The target is a sulfurtransferase TusA family protein from a Deltaproteobacteria bacterium.

Target sequence: MSNSSPSSLPPTSWSPGDESLDLTGETCPFTFVRTRIALEALPIGGVLRVIVDHEPAVRNIPRSAREWGQEVLAVTVLAEQRWAIDLVRLVR

Starting nanobody, numbered sequentially: QVQLVESGGGLVQPGGSLRLSCAASGSIFGINITGWYRQAPGEQRESVASMYSLGETWYADSVKGRFTISRDNAKNTVALQMNSLKPEDTAVYYCHAVRRIRGGADIYWGQGTQVTVSS

Co-folded model of the target and the binder:
Amino acid sequence: MSNSSPSSLPPTSWSPGDESLDLTGETCPFTFVRTRIALEALPIGGVLRVIVDHEPAVRNIPRSAREWGQEVLAVTVLAEQRWAIDLVRLVR
Amino acid sequence: QVQLVESGGGLVQPGGSLRLSCAASGSIFGINITGWYRQAPGEQRESVASMYSLGETWYADSVKGRFTISRDNAKNTVALQMNSLKPEDTAVYYCHAVRRIRGGADIYWGQGTQVTVSS
Repeated sequence: MSNSSPSSLPPTSWSPGDESLDLTGETCPFTFVRTRIALEALPIGGVLRVIVDHEPAVRNIPRSAREWGQEVLAVTVLAEQRWAIDLVRLVR
Repeated sequence: QVQLVESGGGLVQPGGSLRLSCAASGSIFGINITGWYRQAPGEQRESVASMYSLGETWYADSVKGRFTISRDNAKNTVALQMNSLKPEDTAVYYCHAVRRIRGGADIYWGQGTQVTVSS
């Protein structure tokens, strides 16, 4: 088994140095309102993981973030009715 | 460390087509996302299309079915084929790239290329 050096490993979509926002129990449009506030607090290049259990938010947050000019790194199923949406701040 | 240069913009009549190209140079290994944004005067920059490293694509609803993003790894280019152009597509188009790093991401932008669709 070949072990890559730490510098050659690809980064994950989210890492311990990134910010996280737990929105379980929230519904649209409040899920995006809180997401926007949290992402606006990060510098350009900042990464935010948003955790939701409201299925419409899985489509609505990525759509609204891109309409706002930010980018979606990944949408990950964490468990039944639980998703992570990873965002990066591209613009002010 | 990464430079992006767009080309292919211009003036075209409604219903016409343009092909934008974005050439990447420098250390391009490990880029996770490449894509296109656009900005009209007085408006905020908006995402148009994205391509992920494994080839998955995403398109804004306003361009879906009319625009196609593609990548040529041998030439280190990403292109945006724009068909059935409308006046509301008029904007400066920017190529961008995102590289995931520990604790954030590196963001790269081109300088933009003007697309004007007018009758």

Nothing was tested at the bench, so all structures and binding effects here are computed predictions.

Judged against the starting nanobody, the first mutant, p.Tyr52Trp with p.Arg100Thr and p.Ala105Leu, had greatly diminished predicted binding. Binder Tyr52 in CDR2 had hydrogen-bonded to target Arg66 and the Val72 backbone. In CDR3, Arg100 had formed a salt bridge with target Asp18, and Ala105 had paired backbones with target Gly45. The mutant could not be placed reliably, leaving its contacts unknown.

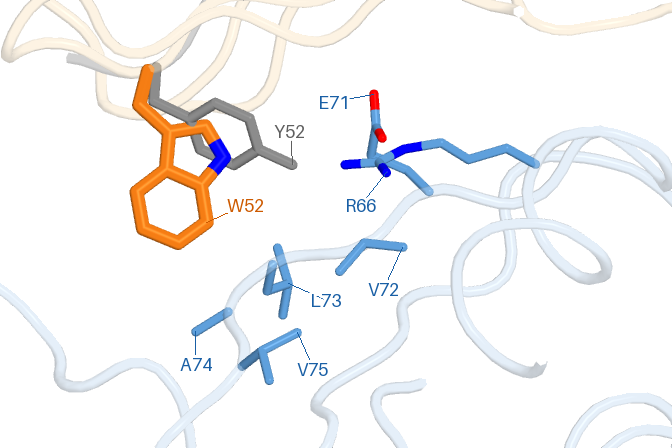
Binder p.Tyr52Trp overlaid on the earlier pose near target Arg66, Val72 and Leu73, with the old side chain gray, the new one orange and target residues blue. Here and below, any dashes link polar atoms that lie close in one sampled model; the description keeps to bonds found in a majority of the models.

Combining p.His96Phe, p.Arg100Tyr and p.Ala105Leu sharply weakened modelled binding. No dependable pose emerged. Phenylalanine could not reproduce the hydrogen bond from binder His96 to target Glu71, nor tyrosine the salt bridge to target Asp18, but the individual costs were unresolved.

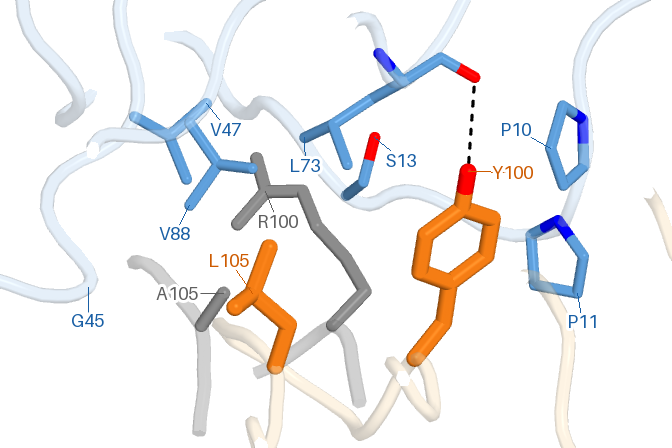
Binder p.Arg100Tyr and p.Ala105Leu with target Pro11, Ser13, Gly45 and Val47.

The binder was changed by p.Tyr52Arg, p.Ile101Val and p.Ile107Ala, and severe impairment was predicted. The pose shifted, and binder Arg52 sat near target Arg66, suggesting repulsion where there had been a hydrogen bond. Binder Ile107 had rested against target Ile44, Gly45 and Leu90, whereas alanine only grazed Leu90. Position 101 had no stable contact either way.

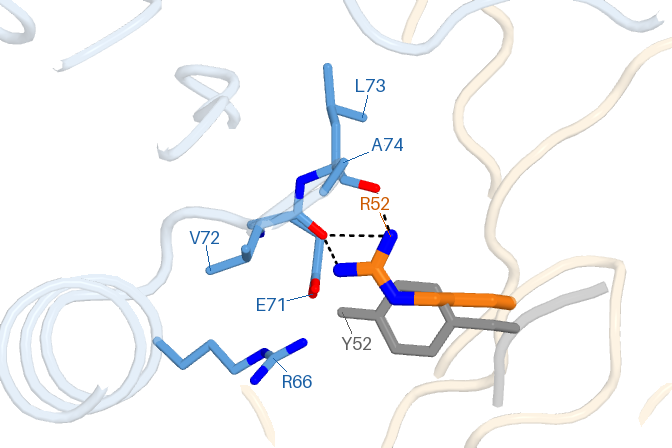
Binder p.Tyr52Arg with target Arg66, Val72 and Leu73.

Against the starting design, p.Ser50Tyr with p.Tyr52Phe and p.Ile101Val gave far poorer predicted binding. The mutant's placement was uncertain. It put a bulky ring where binder Ser50 had hydrogen-bonded to target Glu71 and removed the hydroxyl of binder Tyr52, possibly disrupting that polar patch.

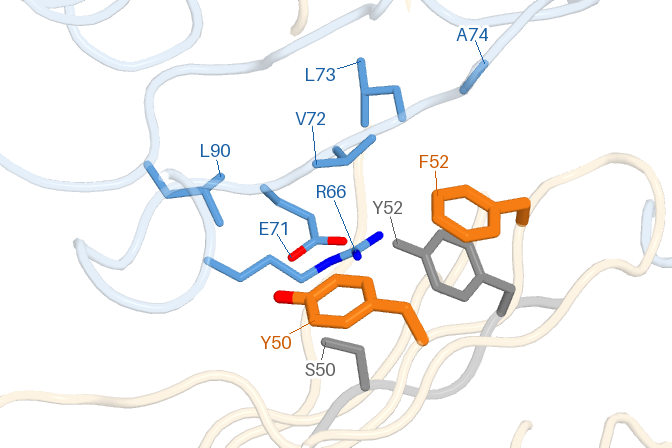
Binder p.Tyr52Phe and p.Ser50Tyr with target Arg66, Glu71 and Val72.

Together, p.Arg100Glu, p.Gly103Asn and p.Ile107Val in CDR3 weakened computed binding drastically. Again there was no trustworthy pose. Reversing the charge that had paired with target Asp18 was a plausible cause, though it was not isolated.

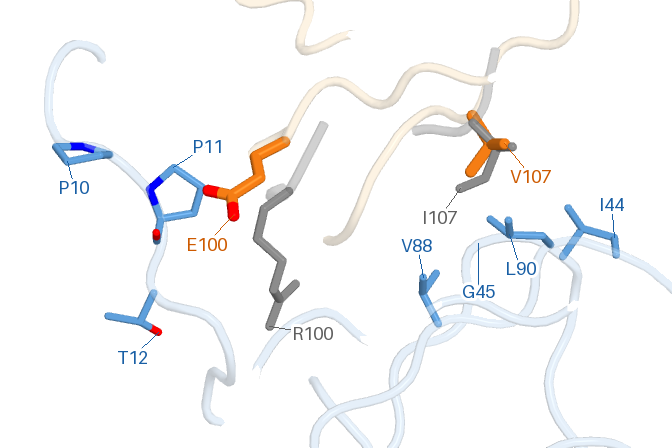
Binder p.Arg100Glu and p.Ile107Val overlaid on the earlier pose near target Pro11, Ile44 and Leu90.

Another mutant carried p.Ile33Thr, p.Ser50Gln and p.Arg102Ser, and the predicted result was impaired binding. In CDR1, Thr33 only brushed target Glu71 and Leu73, against which isoleucine had packed. Binder Gln50 touched target Glu71 without serine's hydrogen bond, and binder His96 lost its bond to Glu71 too, which probably contributed. Position 102 stayed off the interface.

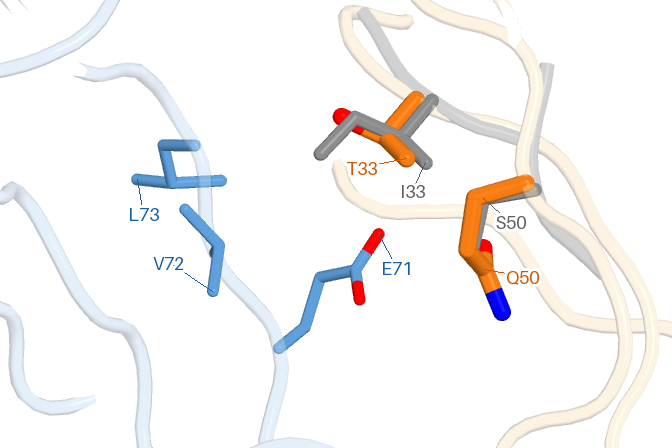
Binder p.Ile33Thr and p.Ser50Gln with target Glu71, Val72 and Leu73.

Compared with the start, p.Ser50Ile, p.His96Met and p.Arg100Tyr conferred much lower predicted binding. No reliable complex was obtained. The changes removed side chains that had bonded to target Glu71 and Asp18, perhaps leaving those acidic groups without suitable partners.

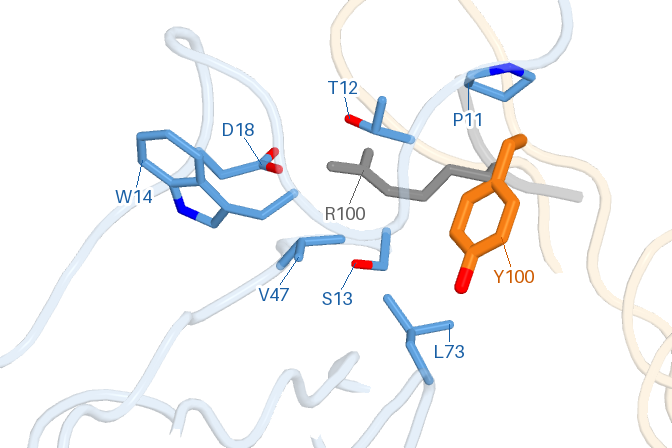
Binder p.Arg100Tyr overlaid on the earlier pose near target Ser13, Asp18 and Val47.

On its own, p.Arg100Lys strengthened predicted binding, and this mutant became the current lead. Lysine kept the salt bridge to target Asp18 and the packing on Val47. It exchanged arginine's hydrogen bond to the target Ser13 backbone for one to Ser15, and lay along the target loop from Pro11 to Trp14. The slimmer side chain apparently fitted this loop better while preserving the charge.

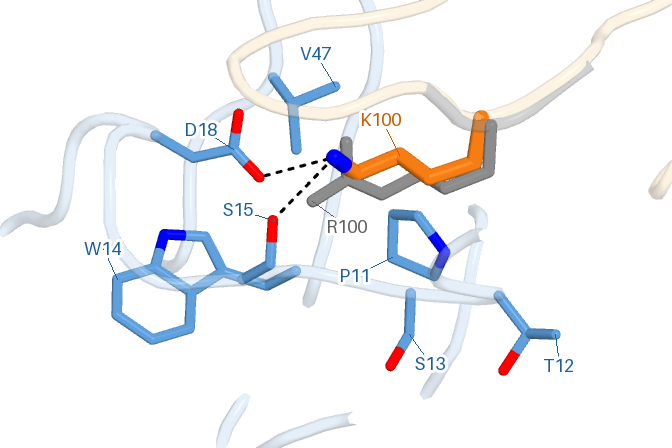
Binder p.Arg100Lys with target Pro11 to Ser15, Asp18 and Val47.

The current lead was changed by p.Trp58Phe, p.His96Phe and p.Ile107Val, and enhancement was predicted. Binder Phe58 in CDR2 still leaned on target Arg66. Binder Phe96 gave up the hydrogen bond to target Glu71 and packed against Leu90, while binder Val107 kept target Ile44 and Leu90 but lost Gly45. Extra hydrophobic cover for Leu90 may have helped, though no change could be credited alone. All three were carried forward, despite two having appeared in poorer combinations.

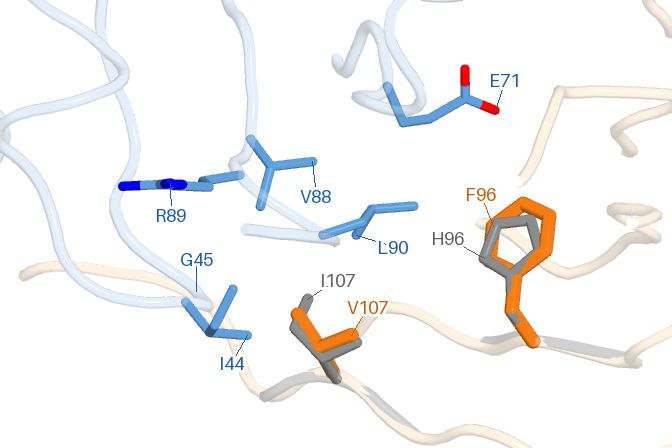
Binder p.Ile107Val and p.His96Phe with target Ile44, Glu71 and Leu90.

Judged against the current lead, p.Ser53Arg made essentially no difference to predicted binding. Neither side chain at this CDR2 position held a lasting target contact, and the change was not kept.

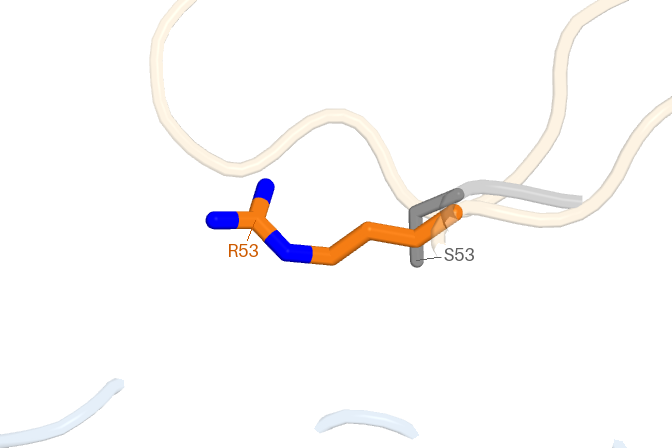
Binder p.Ser53Arg, with no target residue close enough to draw.

Introducing p.Phe58Trp, p.Gly103Tyr and p.Ala105Asn greatly weakened modelled binding. Binder Trp58 still met target Arg66, and binder Asn105 added contacts with target Gly45 and Val88. However, binder Tyr103 found no steady partner, and binder Lys100 lost target Ser13, Ser15 and Val47. The bulkier residues may have disturbed CDR3 and displaced the lysine.

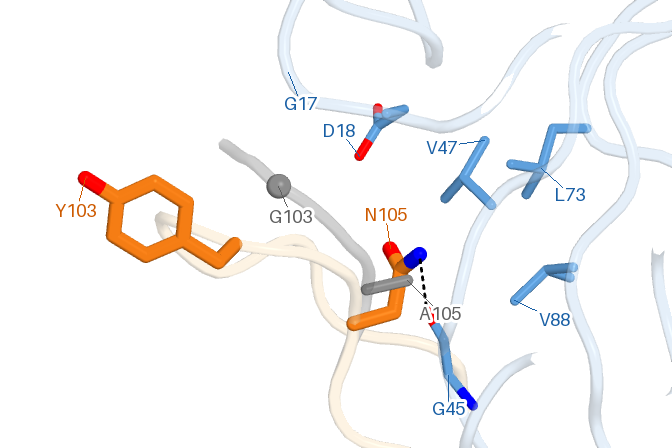
Binder p.Ala105Asn and p.Gly103Tyr with target Asp18, Gly45 and Val88.

The binder was changed by p.Ile28Thr, with no net effect predicted. This CDR1 position made no persistent target contact before or after, and the current lead stood.

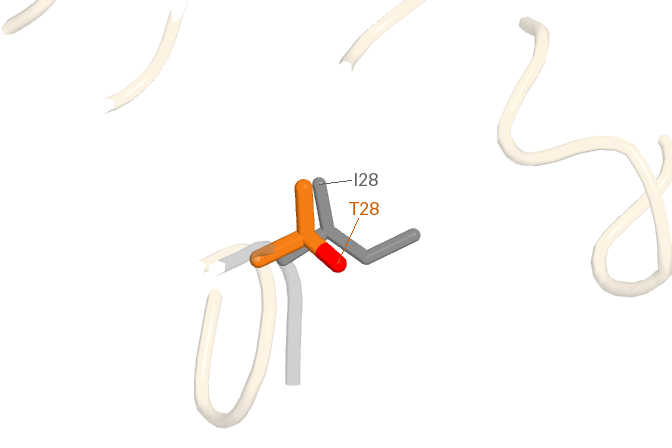
Binder p.Ile28Thr, with no target residue within drawing range.

Relative to the current lead, p.Lys100Ser conferred greatly diminished predicted binding. Of lysine's contacts, serine retained only target Ser13, losing the Asp18 salt bridge and the Ser15 hydrogen bond. Binder Gly104 also let go of target Asp18, and binder Asp61 came near the like-charged target Glu67. This single change suggested that position 100 needed reach and positive charge.

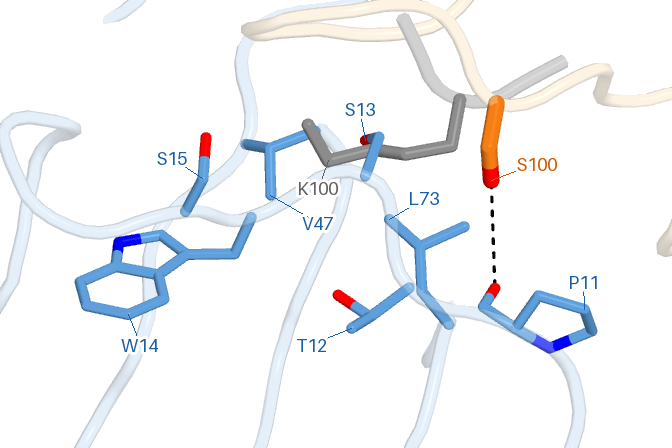
Binder p.Lys100Ser with target Pro11 to Ser15, Val47 and Leu73.

The combination of p.Tyr52Arg, p.Lys100Ser and p.Gly104Phe weakened computed binding heavily. The pose moved, and binder Ser100 again lacked the salt bridge. Binder Arg52 bonded to the target backbone at Val72 and Leu73 but not to Arg66. Binder Phe104 lost glycine's backbone bond to target Asp18 and scarcely reached Val47. Since p.Lys100Ser was already costly alone, the other changes were hard to judge.

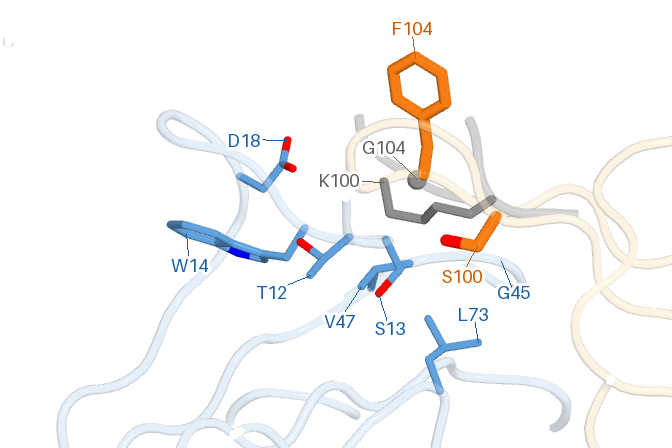
Binder p.Lys100Ser and p.Gly104Phe with target Ser13, Asp18, Val47 and Leu73.

A further mutant carried p.Ile33Lys, p.Ser50Asn and p.Ala105Ser, and major impairment was predicted. The old residues had contacted target Leu73, Glu71 and Gly45, respectively. Without a credible new pose, the loss could not be traced to any one of them.

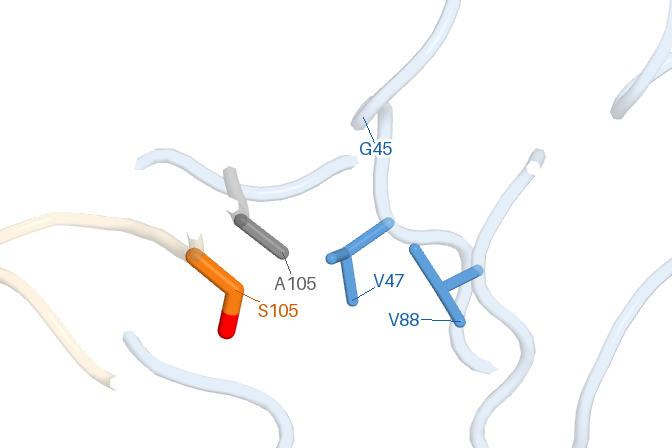
Binder p.Ala105Ser overlaid on the earlier pose near target Gly45, Val47 and Val88.

Judged against the current lead, p.Ser53Arg with p.Phe96Val and p.Gly104His conferred improved predicted binding, and all three were kept. Binder Arg53 lightly touched target Leu9 and Thr12, and binder Val96 had only slight contact with target Leu90. Binder His104 packed against target Gly45 in place of glycine's bond to Asp18. Elsewhere, binder Asn32 met target Thr12, binder Ile33 regained target Glu71, and binder Gln44 bonded to the target Glu67 backbone. The gain may have come from this broader fit, but no single change explained it.

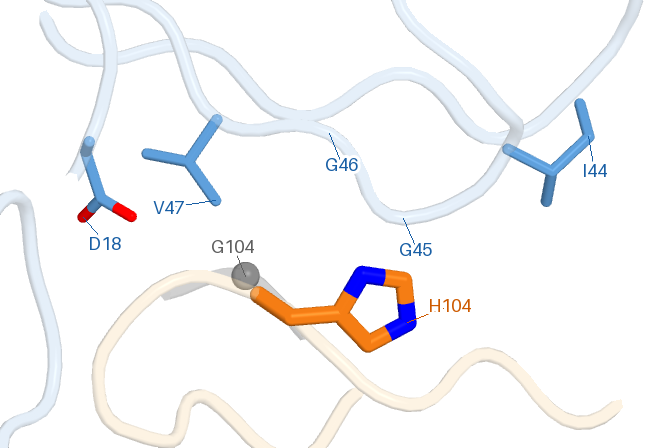
Binder p.Gly104His with target Asp18, Ile44, Gly45 and Val47.

That mutant was the best overall, with a confidently modelled interface and far better predicted binding than the start. It carried p.Ser53Arg, p.Trp58Phe, p.His96Val, p.Arg100Lys, p.Gly104His and p.Ile107Val.

Final sequence: QVQLVESGGGLVQPGGSLRLSCAASGSIFGINITGWYRQAPGEQRESVASMYRLGETFYADSVKGRFTISRDNAKNTVALQMNSLKPEDTAVYYCVAVRKIRGHADVYWGQGTQVTVSS

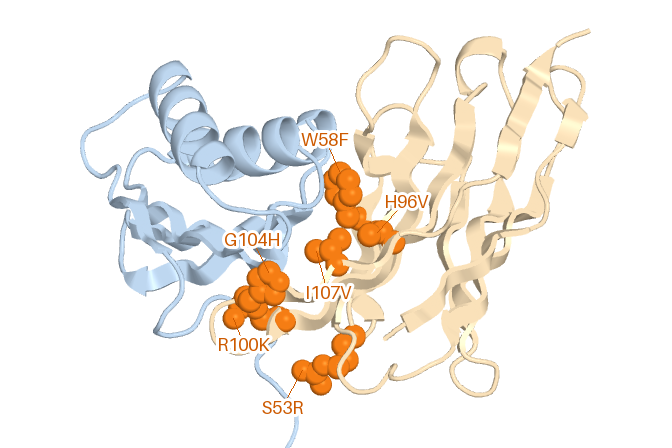
The whole final complex, with the target pale blue, the binder pale orange and side chains differing from the start as orange spheres.

Against this target, the predictions most clearly favored a long, positive side chain at binder position 100, preferably lysine, lying along the target's Pro11 to Ser15 loop and pairing with Asp18. Around target Glu71 and Arg66, they favored hydroxyl groups from binder Tyr37, Ser50 and Tyr52, with an aromatic residue at binder 58 against Arg66. Hydrophobic binder residues covered the rest: Ile33 on target Leu73, and Val98, Val107 and Trp109 around target Leu90. Binder Ala105 paired backbones with target Gly45, while positions 96 and 104 allowed some variation.

The predictions argued against short, neutral or acidic residues at binder 100. Every mutant that replaced binder Ile33, Ser50, Tyr52, Gly103 or Ala105, or trimmed position 107 to alanine, also fared worse. Those changes were only tried in combinations, so they were grounds for caution rather than firm rules.